User: How does a binder grip a surface where hydrophobic side chains and prolines lie among acidic loops? It has to cover the nonpolar parts without stranding the charges. The target is a MoaD/ThiS family protein from a Thermoplasmatales archaeon, and the design is an 87-residue helical minibinder.

Target: MQVAVRILRTNEVKTINLRNDATIIDLLDKLGFKPDTVIVTNGETPIPVDDQVKDNKELTIIQVSSGG

Starting binder: SEEFAKRIMRKFLKLIAKSKEPEINLKAIKGFAKMQRNNLSVLQSGKEDAEEALKELEKKDSPKAEEAKEVVREFIEFLEKLIKKAQ

Structure prediction before any mutation:
């Protein structure tokens, strides 16, 4: 399956290919994000990292790593 | 936006209770709350939402509900520390 992912900080959109049973953790691993440093949303609805990627709609990554 | 942050926190709290990876999701929501450390309104709204989630979990009697309650209590304590610093 093909998934479009928007990085909120940069507003960049990346398209990646995933297995049909891939989870949000698998998506984050392909993009190089640590799962405990981000929140993944579909629109304004957050998705737990252990859920499967179910929609072909654009997903958004919000980086939440503590910097300061 | 403040409204967006409140909505994200509220919805994510509801999903943590059902997660198979509560520690990972707890760390992520804590990181989100730290981003809001200067926004008392968001932090207080998040605490109210977490307290409501805890009340709903207290109606259940299962090992999964007990695990979820512990995660929510830890998040409430974390928010209380942030609120105290923001005042």
């Amino acid at each position: 399956m093909q998934v479009a992912v928007r990085i909120l900080r940069t507003n960049e959109v990346k398209t990646i290919n995933l297995r049909n049973d891939a989870t949000i953790i698998d998506l984050l691993d392909k993009l190089g994000f640590k799962p405990d440093t981000v929140i993944v949303t579909n629109g304004e609805t957050p998705i737990p990292v252990d859920d499967q990627v179910k929609d072909n709609k654009e997903l958004t990554i919000i980086q939440v790593s503590s910097g300061g | 936006s403040e409204e967006f942050a409140k909505r994200i926190m509220r919805k994510f709290l509801k999903l943590i209770a059902k997660s198979k990876e509560p520690e990972i999701n707890l760390k992520a929501i804590k990181g989100f709350a730290k981003m809001q450390r200067n926004n008392l309104s968001v932090l207080q709204s998040g605490k109210e939402d977490a307290e409501e989630a805890l009340k709903e979990l207290e109606k259940k009697d299962s090992p999964k509900a007990e695990e979820a309650k512990e995660v929510v209590r830890e998040f409430i304590e974390f928010l209380e520390k942030l609120i105290k610093k923001a005042q």

Advisor: Buried charges generally need polar partners, so shape and chemistry both matter. All structures and binding effects here are computed, reflecting a prediction model's judgment of the interface rather than measurements.

User: The first round combines R7N, F12L, K20I and R37Q. Binder Arg7 forms a salt bridge with target Glu44, Phe12 rests on Ile39 and Pro46, and Lys20 makes a backbone hydrogen bond to Asp50. Arg37 has no regular partner. What happens?

Advisor: The variant underperforms in silico, so the starting design remains the template, the best so far. No reliable pose emerges. Lost contacts may be responsible, but no single mutation can be blamed.

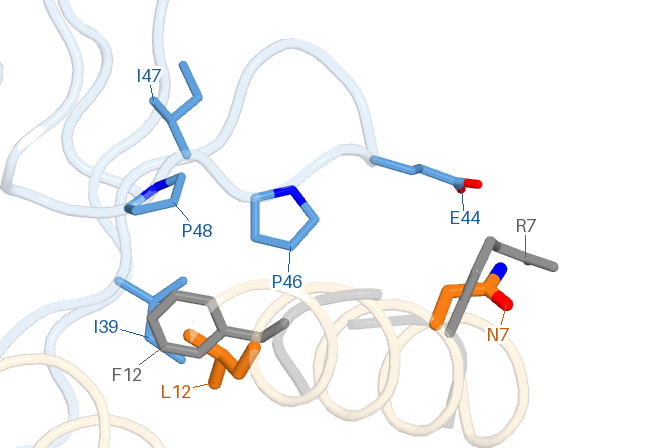
F12L and R7N overlaid on the earlier pose near target Ile39, Glu44 and Pro46, with old side chains gray, new ones orange and target residues blue. Each close-up shows one of several predicted models, with close polar atoms joined by dashes; the text goes by what most predictions agree on, which may be fewer bonds.

User: What about K69R? Binder Lys69, on helix 4, makes no lasting target contact.

Advisor: Predicted binding is about the same, and the template stays. Arginine keeps the charge and likewise finds no partner.

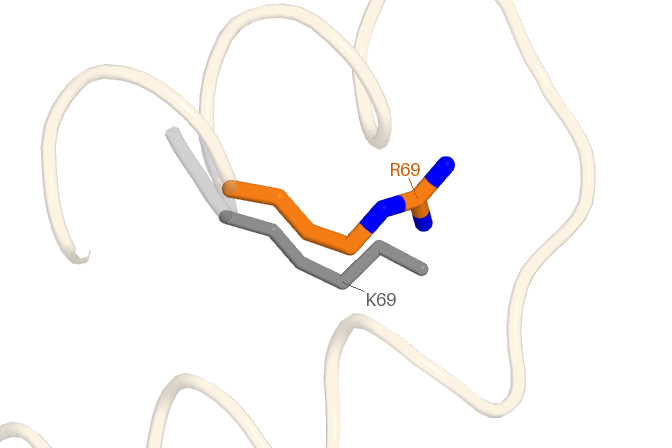
K69R, with no target residue near enough to draw.

User: And F12R, replacing the helix 1 ring that lies against target Ile39 and Pro46?

Advisor: This is a poorer predicted binder, so Phe12 stays. The model cannot place the variant with confidence, plausibly because a charge is costly to bury against nonpolar residues.

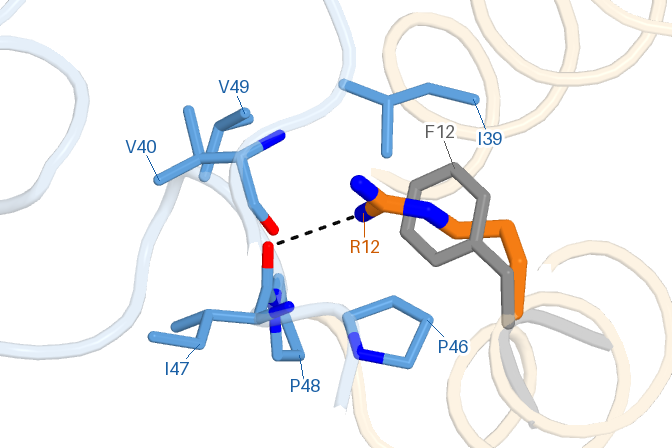
F12R near target Ile39, Pro46 and Pro48.

User: Next come E21N, N25T, I29Y and K34R. Binder loop residue Glu21 touches target Asp50. On helix 2, Asn25 grazes target Pro48, Val49 and Asp50, Ile29 grazes Ile39, and Lys34 has no consistent contact.

Advisor: Together they are predicted to boost binding, and all enter the template. Asn21 makes a backbone hydrogen bond to target Asp50, Tyr29 packs against Ile39, Arg34 brushes Ser65 and Ser66, and Thr25 sits free. Binder Leu15 and Lys18 gain target Ile47 and Pro48 respectively, though some packing elsewhere is lost. Less repulsion near Asp50 and fuller coverage of Ile39 may help, but neither effect is isolated.

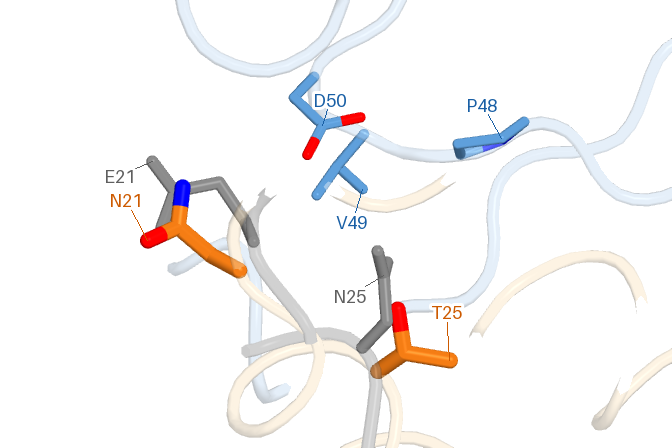
E21N and N25T beside target Pro48, Val49 and Asp50.

User: What of N21R, R34E and M35E? Binder Asn21 bonds to target Asp50, Arg34 skims Ser65 and Ser66, and Met35 leans on Val64.

Advisor: The set underperforms in silico and is dropped. Arg21 and Glu34 hold no steady contacts. Glu35 keeps target Val64, forms a salt bridge with Arg9 and bonds to the Ser65 backbone. Those gains apparently fail to offset the losses, which include binder Lys18's contact with Pro48.

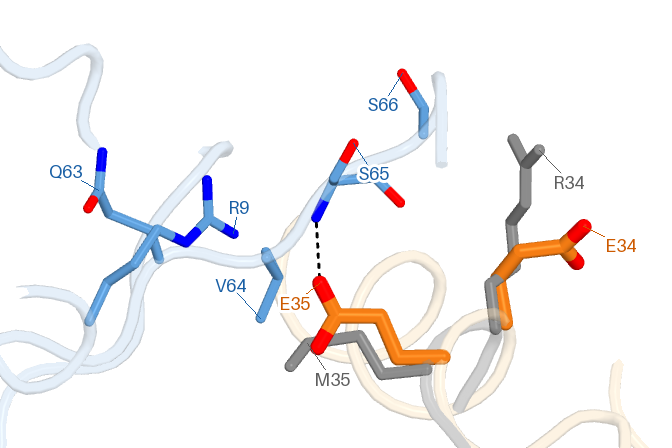
M35E and R34E near target Arg9, Val64, Ser65 and Ser66.

User: Suppose M35W alone replaces that helix 2 methionine on target Val64?

Advisor: It is predicted to diminish binding, so Met35 remains. Tryptophan lies against target Ile62 instead, suggesting that a flexible chain fits Val64 better than a broad, rigid ring.

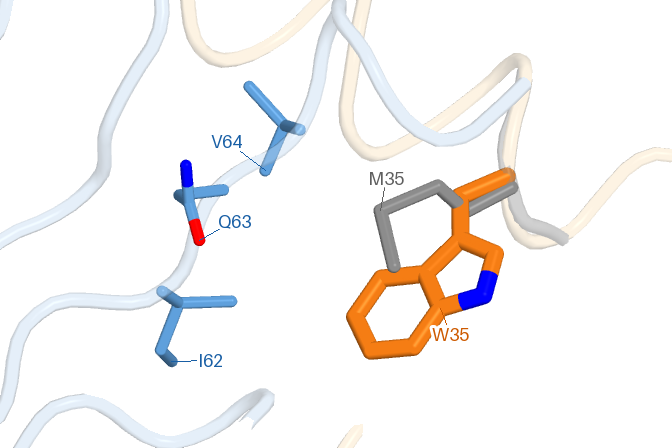
M35W beside target Ile62, Gln63 and Val64.

User: Binder Ala28, also on helix 2, sits against target Asp36. How does A28V fare?

Advisor: It is a far poorer predicted binder and is discarded. No dependable pose is found. The helix probably approaches too closely here to accommodate a branched side chain, and valine also favors helices less.

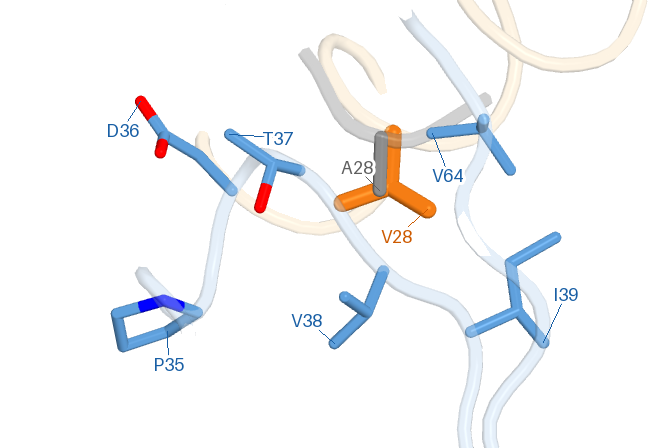
A28V near target Pro35, Asp36 and Ile39.

User: Consider K11A, L15F, A28D and F32H. Binder Lys11 touches target Pro46, Leu15 spans Pro46 through Pro48, Ala28 meets Asp36, and Phe32 covers Ile39 and Val64.

Advisor: This variant underperforms badly in silico, leaving the template unchanged. Its placement is uncertain. An acid beside target Asp36 and a more polar ring over the hydrophobic patch are both suspects, though the effects cannot be separated.

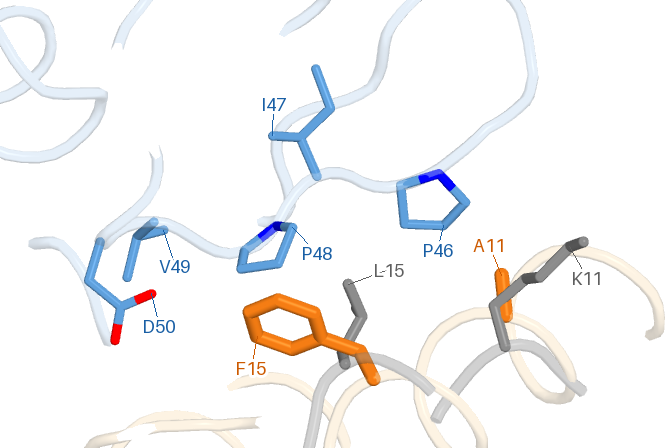
L15F and K11A overlaid on the earlier pose near target Pro46, Ile47 and Pro48.

User: How about F4G, A28W, F32V and M35W? Binder Phe4 contacts target Glu44 and Ile62, Ala28 contacts Asp36, Phe32 contacts Ile39 and Val64, and Met35 shares Val64.

Advisor: They are predicted to diminish binding sharply, and none is kept. The model settles on no trustworthy arrangement. M35W is already unfavorable alone, and crowding at position 28 or losing the phenylalanines could add to the damage.

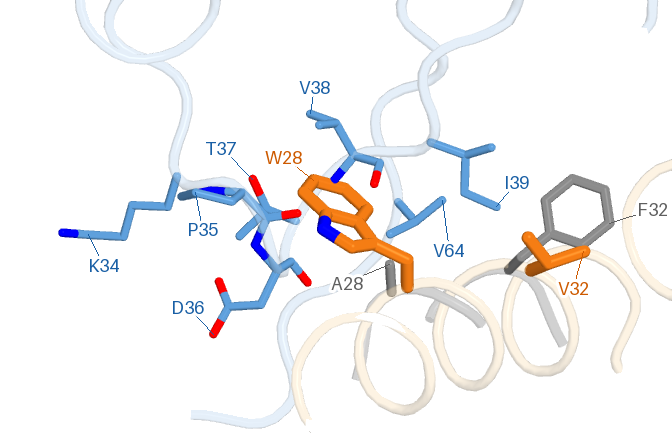
A28W and F32V overlaid on the earlier pose near target Asp36, Ile39 and Val64.

User: What does K27Q do? Binder Lys27 lies along target Asp36 from helix 2.

Advisor: It performs about equally in silico, so Lys27 stays. Glutamine only grazes Asp36, which suggests that this packing contributes little by itself.

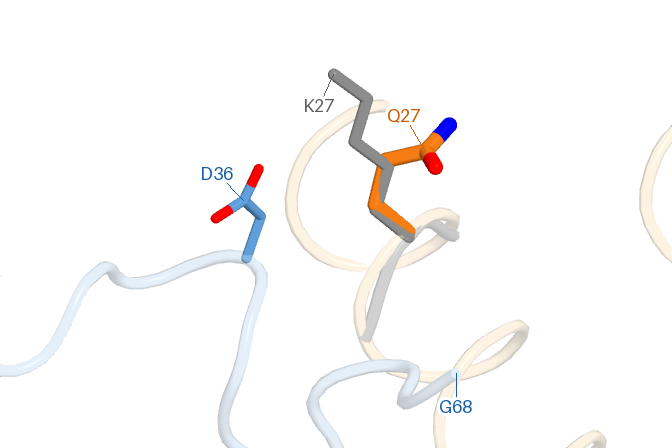
K27Q near target Asp36 and Gly68.

User: And K11G, removing the helix 1 side chain that rests on target Pro46?

Advisor: That gives a better predicted binder, which becomes the template. Gly11 scarcely reaches Pro46. Binder Ile8 shifts from target Pro46 to Ile62, Arg7 packs against Glu44, and Lys27 gains a salt bridge with Asp36, while Ser19 loses its hydrogen bond to Asp50. Glycine usually destabilizes helices, but removing bulk may let this one settle differently.

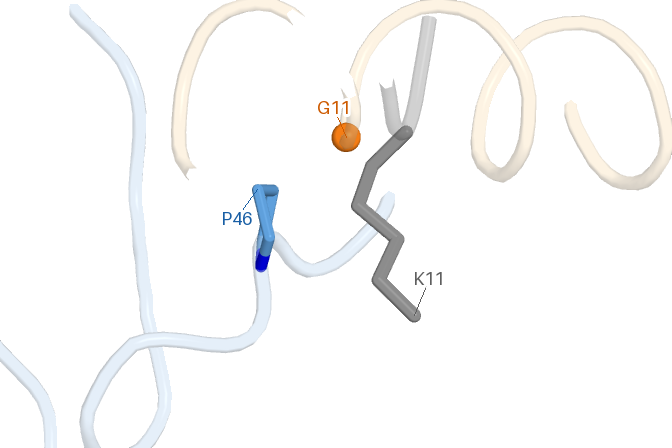
K11G beside target Pro46.

User: This round has K18L, K20L and Y29L. Binder Lys18 touches target Pro48, Lys20 has packing and a backbone hydrogen bond with Asp50, and Tyr29 covers Ile39.

Advisor: The result is a much poorer predicted binder, and the template holds. Without a credible pose, the cause is uncertain. Losing positive charge near Asp50 could hurt, as could losing the ring over Ile39.

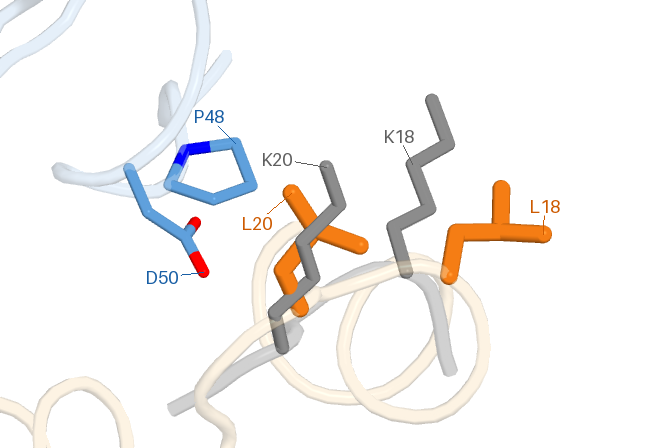
K20L and K18L near target Pro48 and Asp50.

User: With binder Lys27 now salt-bridged to target Asp36, what does K27Y bring?

Advisor: It underperforms in silico and is set aside. Tyrosine still lies against Asp36 but cannot pair with its charge. Since neutral glutamine is tolerated in the earlier template, the cost may reflect the ring's bulk as well as the lost bridge.

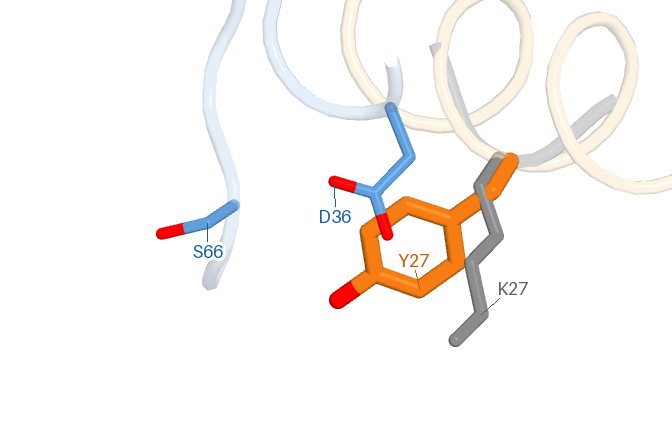
K27Y near target Asp36 and Ser66.

User: Binder Pro22, early in helix 2, has no stable target contact. What follows from P22L?

Advisor: The mutation is predicted to boost binding and is carried forward. Leu22 also stays off the target. Binder Lys14 gains target Pro46 and Ser19 regains its bond to Asp50, while Phe4 leaves Glu44 and Ile62 and Lys27 loses its bridge. These mixed changes offer no clear explanation, though replacing proline might relax the neighboring loop.

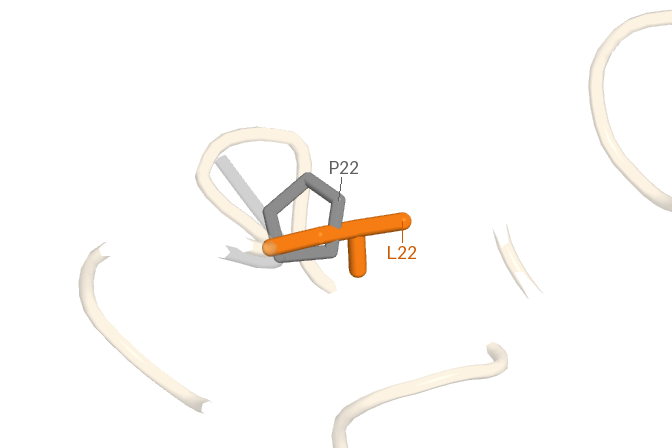
P22L, with no target residue within drawing range.

User: What about M9L on helix 1, with K69R and E70K on helix 4? None of the old residues steadily touches the target.

Advisor: The combination outperforms the template in silico and replaces it. The new residues make no steady contacts either, but binder Lys18 packs against target Pro48 and Lys27 recovers its bridge to Asp36. An indirect effect through folding or overall charge is possible. K69R alone changes little in the starting design, but no mutation can take individual credit.

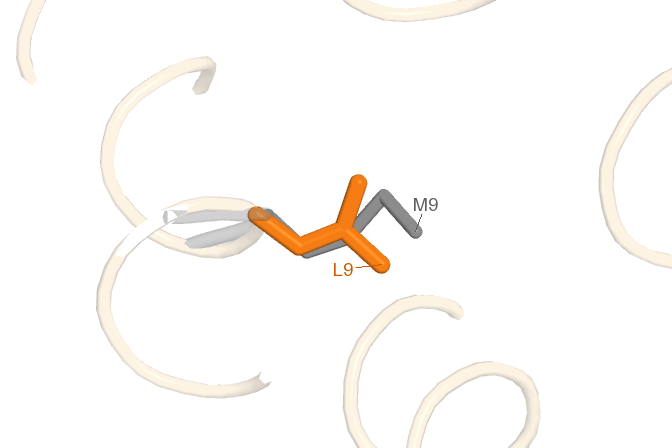
M9L, with no target residue close enough to show.

User: And R7N by itself? Binder Arg7, on helix 1, lies against target Glu44 and pairs with its charge.

Advisor: Predicted binding is essentially unchanged, so Arg7 stays. Asparagine keeps the packing and hydrogen-bonds to Glu44, so a neutral polar partner seems sufficient.

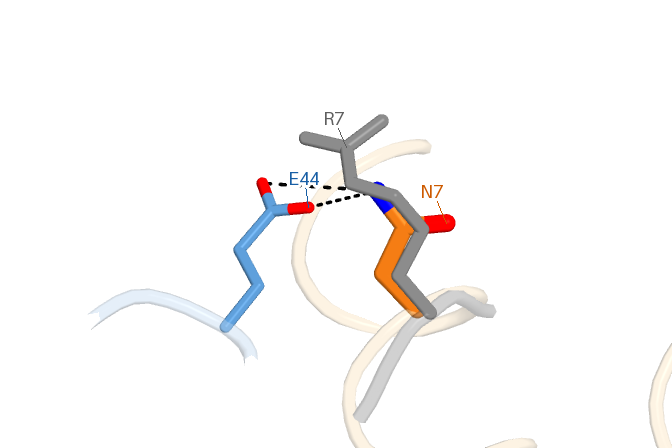
R7N beside target Glu44.

User: Which design comes out best overall?

Advisor: The template carrying M9L, K11G, E21N, P22L, N25T, I29Y, K34R, K69R and E70K is a far better predicted binder than the start, with a confidently modelled interface.

Final binder: SEEFAKRILRGFLKLIAKSKNLEITLKAYKGFARMQRNNLSVLQSGKEDAEEALKELEKKDSPKAEEARKVVREFIEFLEKLIKKAQ

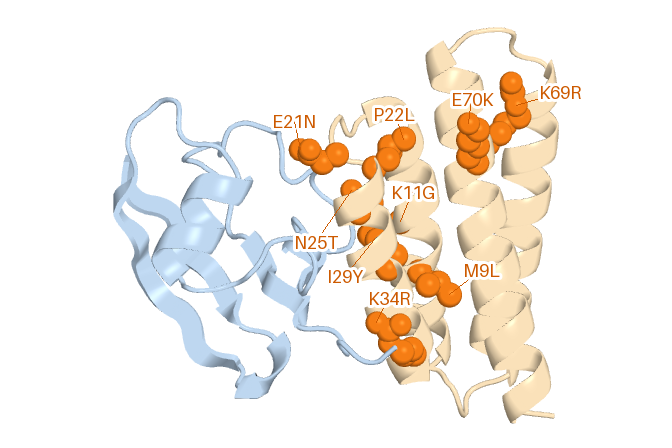
The final complex, with the target pale blue, the binder pale orange and side chains that differ from the start as orange spheres.

User: So what does this target want from a binder?

Advisor: The predictions favor a nonpolar center. Binder Leu15 covers target Pro46 through Pro48, aromatic Tyr29 and Phe32 cover Ile39, Ile8 and Phe32 meet Ile62, and Phe32 and flexible Met35 meet Val64. Several of these preferences rest on contacts and grouped mutations alone. Small residues are favored at binder positions 11 and 28, where Ala28 makes a backbone-to-backbone hydrogen bond with target Asp36. Binder Gly31 does likewise with Ser65.

Around the edge, they favor polar partners for the target's acids: arginine or asparagine at binder position 7 for Glu44, lysine or perhaps glutamine at 27 for Asp36, and the Ser19 and Lys20 loop for Asp50. Away from the interface, leucine is preferred to proline at 22. They argue against enlarging binder Ala28, or placing arginine at 12, tyrosine at 27 or tryptophan at 35.